# A nanobody against a bacterial YncE family protein

The target is a YncE family protein from bacteria: MLLAFMPVATAQAKVDWEVSSAVQLDETPIDIAQTQGGDLTFLLTDEAKVVIYSAAGKIVGTIPVDPSVTDIAVSAKGEQLYLINSKRKTLQTVDINFIVEINAGDSPFLGPAGAKVVLAVFSDFQ

The starting nanobody, numbered sequentially along its chain, is: EVQLVESGGGLVQAGGSLRLSCVASGITDSDYSMAWYRQPPGNERDWVATIHDDDTQYADSVKGRFTVSRDNAKNTLYLQMNSLEPEDTATYYCWDYWHMIWGQGTLVTVSS

Modelled complex:
Amino acid sequence: MLLAFMPVATAQAKVDWEVSSAVQLDETPIDIAQTQGGDLTFLLTDEAKVVIYSAAGKIVGTIPVDPSVTDIAVSAKGEQLYLINSKRKTLQTVDINFIVEINAGDSPFLGPAGAKVVLAVFSDFQ
Amino acid sequence: EVQLVESGGGLVQAGGSLRLSCVASGITDSDYSMAWYRQPPGNERDWVATIHDDDTQYADSVKGRFTVSRDNAKNTLYLQMNSLEPEDTATYYCWDYWHMIWGQGTLVTVSS
Repeated sequence: MLLAFMPVATAQAKVDWEVSSAVQLDETPIDIAQTQGGDLTFLLTDEAKVVIYSAAGKIVGTIPVDPSVTDIAVSAKGEQLYLINSKRKTLQTVDINFIVEINAGDSPFLGPAGAKVVLAVFSDFQ
Repeated sequence: EVQLVESGGGLVQAGGSLRLSCVASGITDSDYSMAWYRQPPGNERDWVATIHDDDTQYADSVKGRFTVSRDNAKNTLYLQMNSLEPEDTATYYCWDYWHMIWGQGTLVTVSS
């Protein structure tokens, strides 16, 4: 009696999961977008702003936006933010530059010593 | 270029009222959204109210107490603030969503 080798069953992808993080927000999130490498996360909120988070979850900056903005998208490096306002039928592109100051350790530049500075440069293209 | 200049800030007792103005100058187009933001001492700027034409929106913390309005003939944005509370103490800024520019701010202090 030959042992018949069973044919390969159709493979199903097994999905395991666990929660890696969970955050209680102070504001209602509307939409989210992330850079290609996951270095930055952009969160549209009901407080008329886009909050930019680092991969570590630290706030990098905030951009005020029209509260009627319904959807956002970002470029691969986060240097462009796209604002979709379906109510007003507009698409606005915001150019963003990130500037990190690295010389503020024990220097007289207080506020928080070593604070990072984000400077966003906007342009009004349609 | 567009410039925004806020005025009308000052010291007021809790329960009082104040009206802020923001005059837009330069080459302006009045068919876009404008807003009021405020920055409490030691905090970030928070959205207060937005207006486009007759369409107004308000942060929950100011609904029923604040009214935003606009006079296009004067290129002026207004914020009528009633029933003021000490928590309304902040520098108030005018914002232009299309040009993405701020005014210089006007300080409102509400004493208890």

Every structure and every effect on binding described here is predicted by computation, and none has been measured at the bench.

## CDR1, CDR2 and the target's loops

We begin with T50E, in the nanobody's CDR2, and predicted binding is about the same. The threonine rests against P67, a proline in one of the target's loops, whereas the glutamate only grazes it. The whole pose also shifts. In the nanobody's framework, Y37 loses its hydrogen bond to the backbone of target A48, and W47 comes away from target E47 and A48. These contacts do not explain why the prediction holds up. The starting design stays as our incumbent, the best design so far, on which each new one is built and against which it is judged.

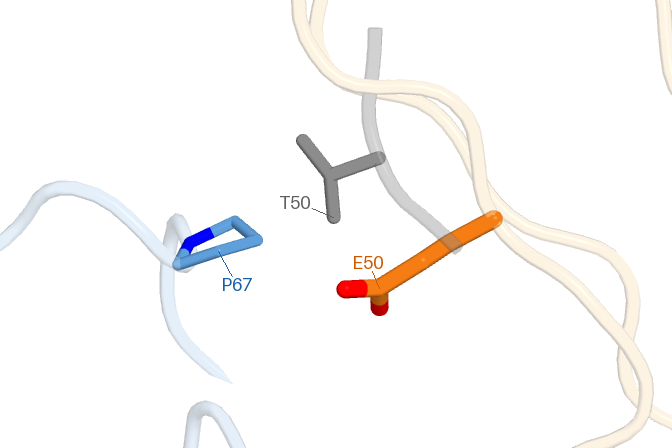
T50E is shown beside target P67, with the old side chain in gray, the new one in orange and the target's residues in blue. Only one of the repeated predictions is pictured each time, with dashes for its possible hydrogen bonds; the text goes by what most predictions agree on, which may be fewer bonds.

Next is S33Q, in CDR1, which is predicted to impair binding. The serine makes hydrogen bonds to target D66 and R88, as a hydroxyl can, being both a donor and an acceptor. With glutamine, the complex cannot be placed reliably, so we have no new contacts to read. Glutamine can also donate and accept, but it does so farther from the backbone, and I would infer that it is too long for this spot. We keep the serine.

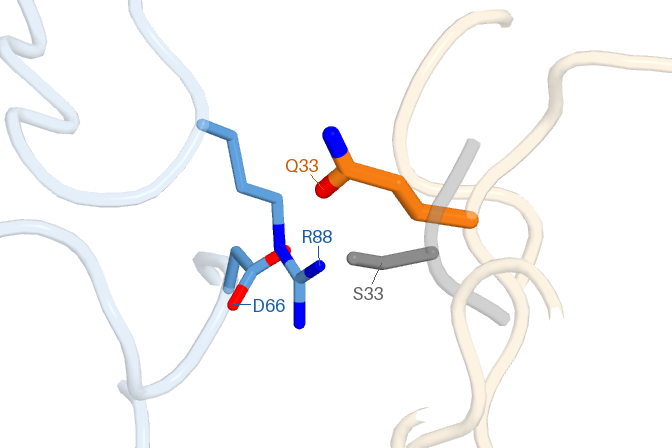
S33Q is shown with target D66 and R88.

Back in CDR2, Q57L leaves the prediction essentially unchanged. Glutamine lies against target P67, and leucine does the same. A proline ring offers a small nonpolar surface, which either side chain can apparently cover, so Q57 stays.

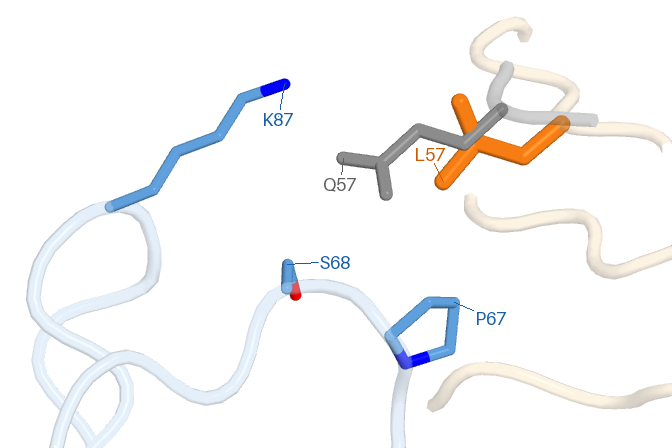
Q57L is shown with target P67, S68 and K87.

Two residues along, A59F brings a predicted gain. The alanine hardly reaches target E47, while the phenylalanine settles against it. A greasy ring may seem an odd partner for an acid, but glutamate has a nonpolar stem behind its charged tip. The ring plausibly covers surface that a methyl group leaves exposed. This design becomes the incumbent.

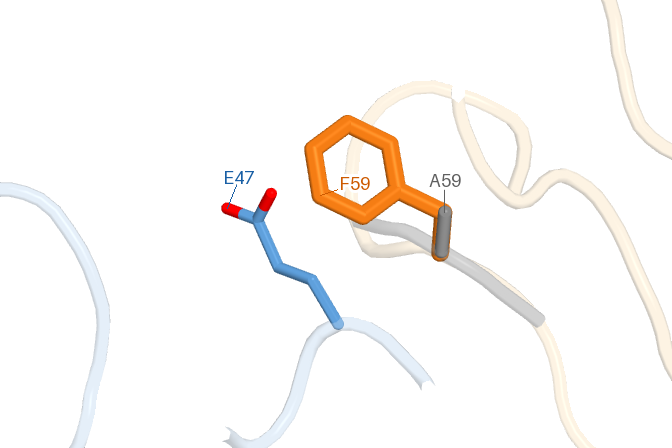
A59F is shown beside target E47.

## CDR3 and the stretch from P64 to P67

Now we move to CDR3 with Y97N, and predicted binding is much stronger. The tyrosine spreads across target P64, V65, D66 and P67, with a hydrogen bond to the backbone of V65. The asparagine touches less of that stretch: it sits against D66 and hydrogen bonds to that residue's backbone. Both keep a bond from their own backbone to target Q92. Elsewhere, the nanobody's D55 loses a salt bridge to target K87.

Notice that a broader footprint need not be a better one. A short amide is well suited to pairing with an exposed peptide backbone, and it may let CDR3 seat more comfortably than the bulky ring does. N97 joins F59 in the incumbent.

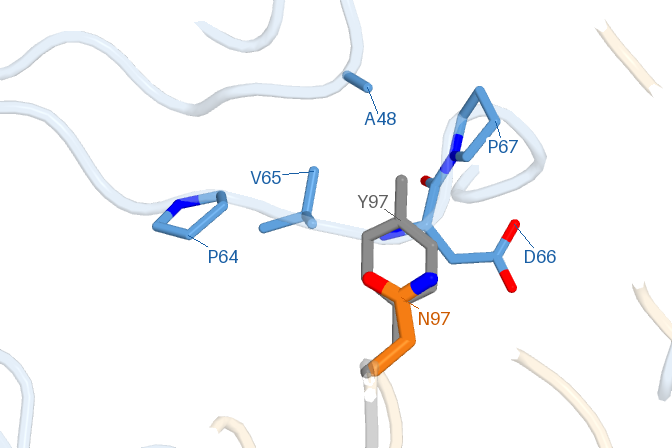
Y97N is shown with target A48, P64, V65, D66 and P67.

The next design combines Q57E with N97F, and it comes out far behind in the prediction. No dependable pose emerges. In the incumbent, Q57 leans on target P67 and N97 bonds to the backbone of target D66. Phenylalanine has no side-chain group to make that bond, and it restores the bulk that tyrosine had. Glutamate, meanwhile, adds a negative charge beside an acidic loop. Either could be responsible, and we carry neither forward.

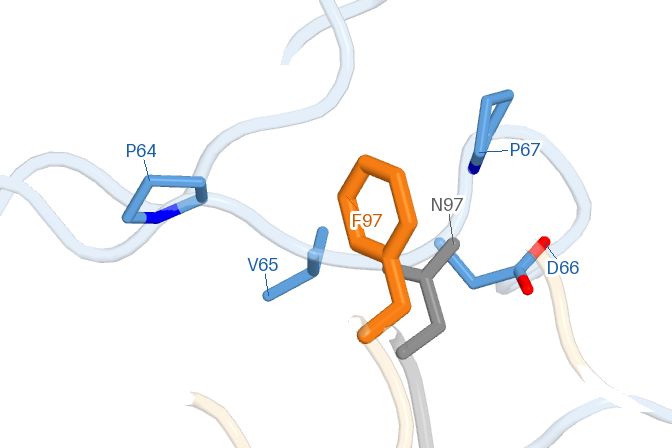
N97F is shown with target P64, V65, D66 and P67.

## Around the target's R88 and P64

With D55V, in CDR2, there is neither a clear gain nor a clear loss in the prediction. In the current incumbent the aspartate only brushes target R88, and so does the valine. The nanobody's nearby D53 picks up a salt bridge to R88, which may make up for the missing charge. D55 is retained.

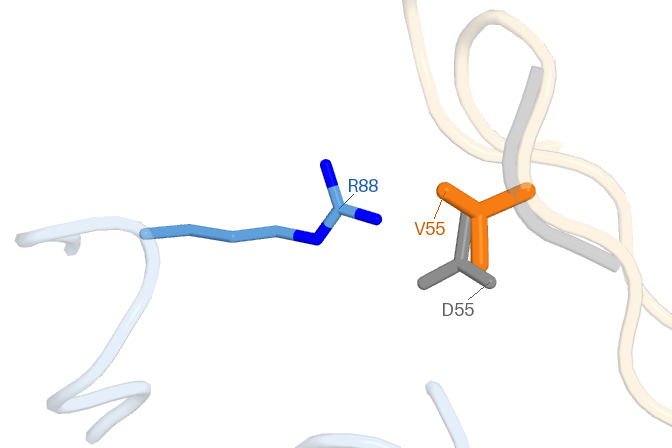
D55V is shown beside target R88.

Then we pair H52Y in CDR2 with W95F in CDR3, and the design comes out ahead in the prediction. The histidine both lies against target R88 and hydrogen bonds to it, while the tyrosine keeps only the packing. Phenylalanine covers target P64 as tryptophan does, with a smaller ring. The new contacts come from a residue we have not mutated: Y32, in CDR1, now lies against R88 and hydrogen bonds to target N85 and T90.

Aromatic rings are good partners for both the flat end of an arginine and the ring of a proline. Perhaps the new pair permits a small adjustment that brings CDR1 in, but we cannot divide the credit between the mutations. Both enter the incumbent.

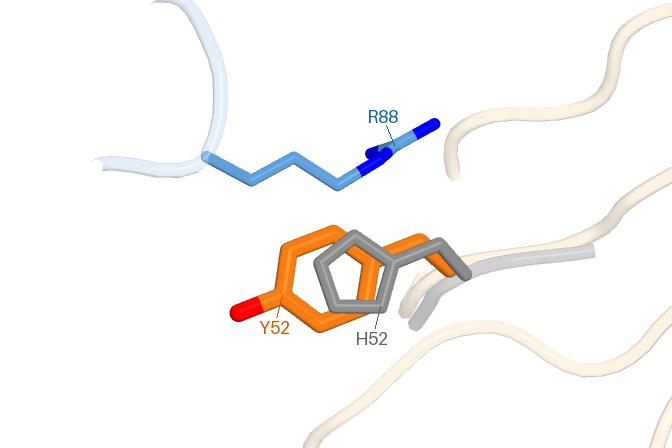
H52Y is shown beside target R88.

Making S33E and T50P together gives a large predicted loss. In the incumbent, S33 hydrogen bonds to target D66 and T50 contacts target P67, but the variant yields no trustworthy arrangement. Glutamate would put a longer, negatively charged side chain next to an aspartate, which fits our earlier suspicion that position 33 has little room. Proline could also distort the backbone of CDR2. The causes cannot be separated, and both mutations are dropped.

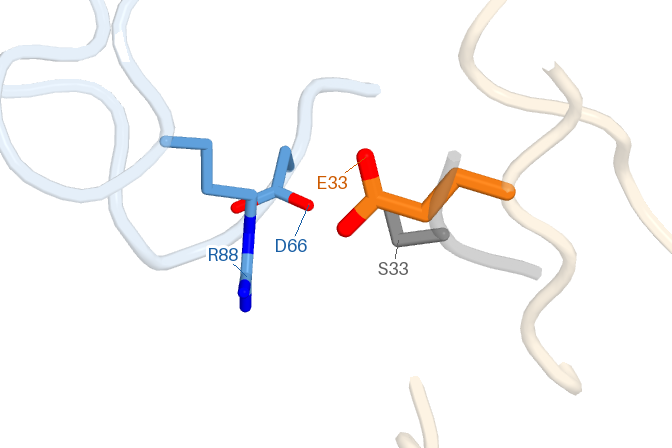
S33E is shown with target D66 and R88, with the variant laid onto the earlier design's pose.

On its own, F95S is predicted to impair binding severely. The phenylalanine lies against target P64, as do the nanobody's framework residues Y37 and W102. With serine there, the model finds no convincing way to dock the nanobody. A small polar side chain probably leaves a hole in this aromatic cluster, so we keep F95.

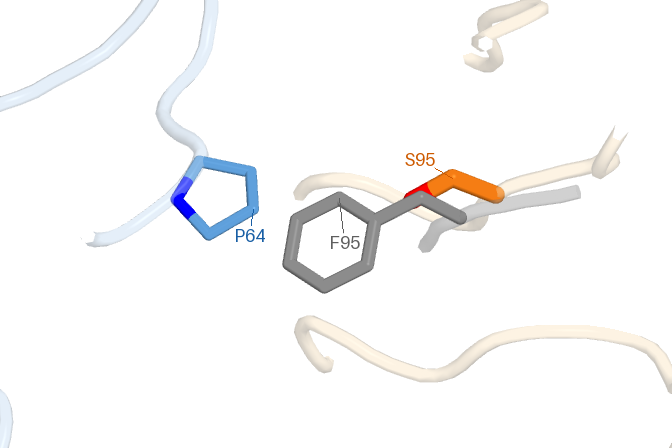
F95S is shown beside target P64.

For Y32W with F95R, predicted binding is weaker. Y32 lies against target R88 and T90 and hydrogen bonds to N85 and T90, whereas tryptophan makes no lasting contact with the target. Arginine at 95 still reaches across target P64 and adds a hydrogen bond to its backbone.

The effects spread through the interface. The nanobody's S33 and Y52 come to rest against target D66, and the backbone of Y52 bonds to R88. However, N97 loses its bond to the backbone of D66, and Q57 loses the hydrogen bonds it makes in the incumbent to target S68 and R88. The new contacts apparently do not repay the lost ones, though we cannot say which mutation costs more. The incumbent stands.

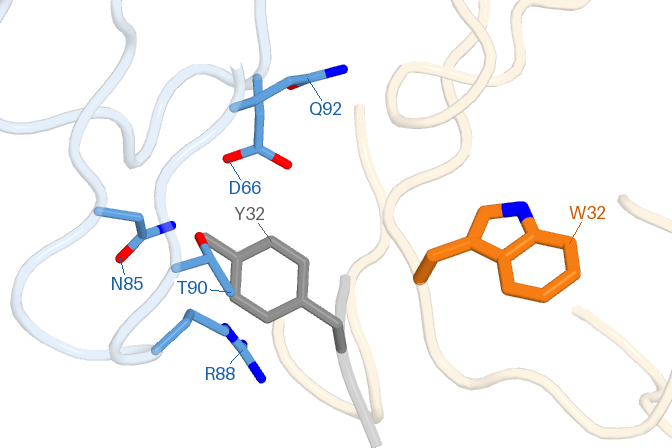
Y32W is shown with target D66, N85, R88, T90 and Q92.

Now take Q57D with F95E: this design falls far behind in the prediction. Its pose is too uncertain to interpret, so we reason from the incumbent. Aspartate is shorter than Q57 and may be unable to span target P67, S68 and R88. Glutamate at 95 would place a charge where a nonpolar ring covers target P64. Both are plausible liabilities, and neither is kept.

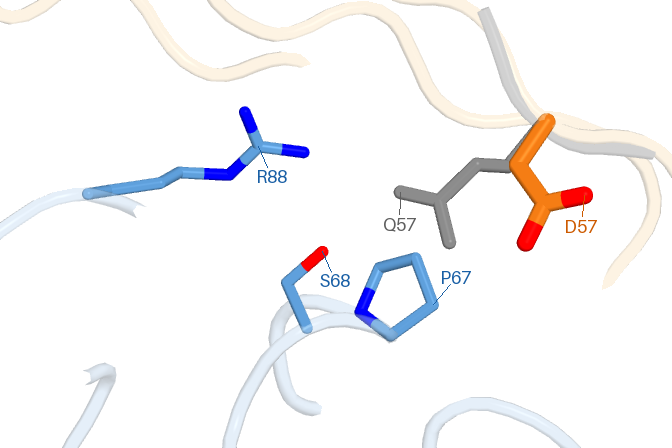
Q57D is shown with target P67, S68 and R88, with the variant laid onto the earlier design's pose.

What about F95V? The result is a large predicted loss. The ring's contact with target P64 is given up, and the complex again cannot be placed with confidence. Valine is hydrophobic, so being nonpolar seems insufficient here. The site probably needs the reach and broad face that phenylalanine and tryptophan share. F95 remains.

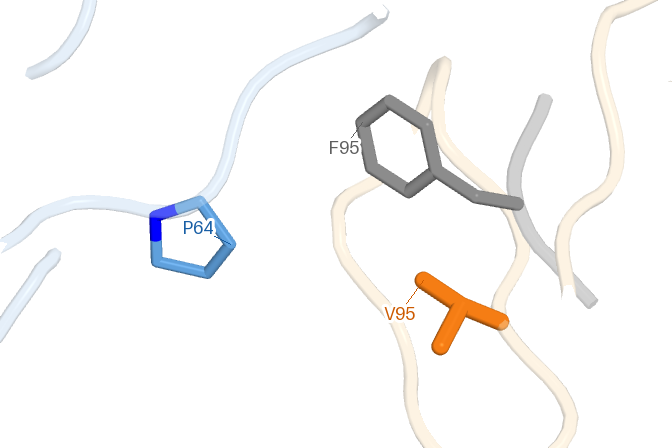
F95V is shown beside target P64.

## CDR2 facing the charged residues

With F59R, the design comes out level with the incumbent in the prediction. Phenylalanine lies against target E47, while arginine forms a salt bridge with it. These look like comparable ways of engaging a glutamate, and both side chains have the reach that alanine lacks. We stay with F59.

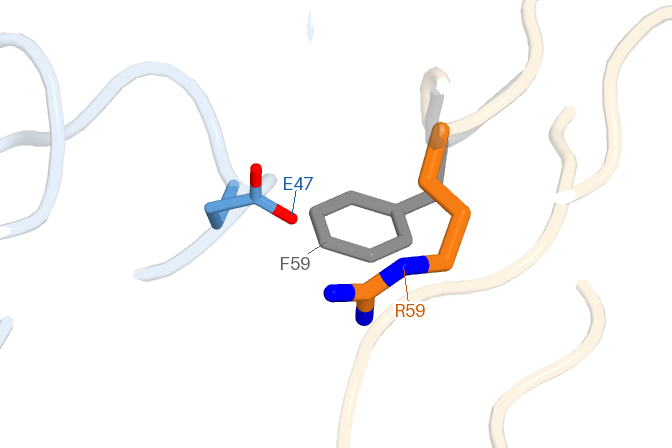
F59R is shown beside target E47.

Y52A makes little difference to predicted binding. The tyrosine rests on target R88, and the alanine scarcely meets it, while over in CDR3 the nanobody's M100 gains a contact with target L83. The ring at 52 therefore seems dispensable in this setting. That hints that W95F may have mattered more in the earlier pair, although it is never tested alone. Y52 stays.

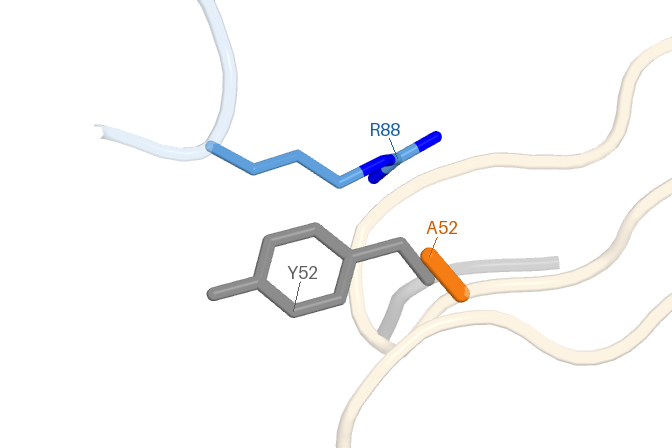
Y52A is shown beside target R88.

For D55G, predicted binding is again much the same. In the present incumbent, the aspartate forms salt bridges with target K87 and R88, and glycine keeps no steady hold on the target. The nanobody's Q57 also loses its bond to R88, but Y52 now lies against target D66 and hydrogen bonds to D66 and S68. Those contacts may compensate, and salt bridges exposed to water often contribute little. The incumbent is unchanged.

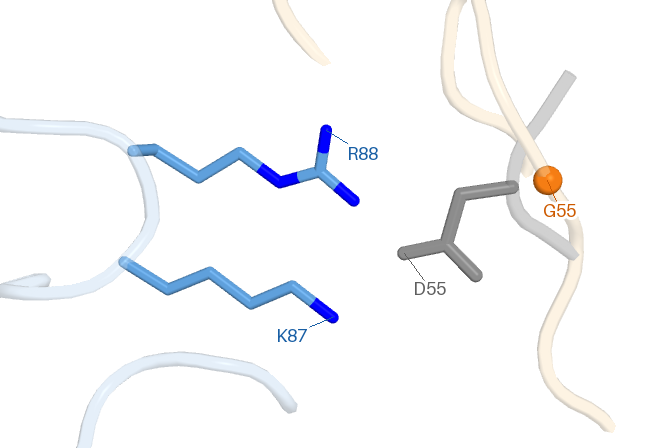
D55G is shown with target K87 and R88.

## What this target wants

The best design overall carries H52Y, A59F, W95F and Y97N. Its interface is modelled with confidence, and its predicted binding is much stronger than that of the starting nanobody.

Its sequence is: EVQLVESGGGLVQAGGSLRLSCVASGITDSDYSMAWYRQPPGNERDWVATIYDDDTQYFDSVKGRFTVSRDNAKNTLYLQMNSLEPEDTATYYCFDNWHMIWGQGTLVTVSS

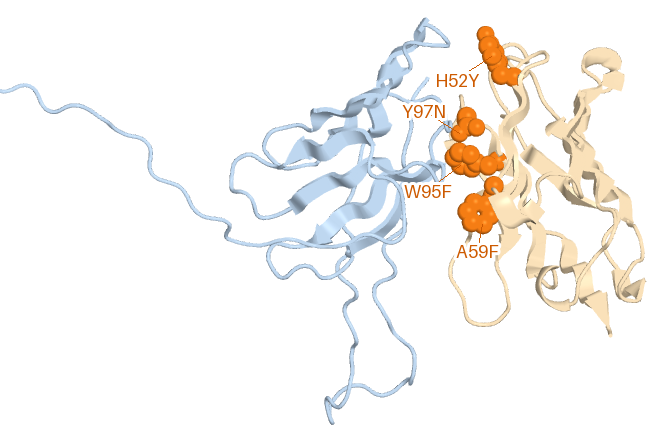
The whole final complex is shown with the target in pale blue, the nanobody in pale orange and the side chains that differ from the start as orange spheres.

The predictions favor a nanobody built around the target's stretch from P64 to P67. They favor an aromatic ring at binder position 95, covering P64 alongside Y37 and W102, and a short amide at 97, bonding to the backbone of D66. In CDR1, they favor a small serine at 33 for D66, and the best design uses tyrosine at 32 to reach N85, R88 and T90. At 59, a side chain long enough to engage target E47 does well, whether aromatic or positively charged.

The nanobody's W47, W98 and M100 also line the interface, the latter two on the target strand bearing T90, Q92 and V94, but they are never mutated. Positions 52 and 55 appear tolerant despite their contacts, and leucine at 57 and glutamate at 50 are tolerated in the starting design.

The clearest things to avoid, according to the predictions, are a small side chain at 95, whether polar or hydrophobic, a longer one at 33, and a return to tyrosine at 97. Charges at 95, acids at 57, phenylalanine at 97, proline at 50 and tryptophan at 32 are also suspect, though each appears only alongside another mutation.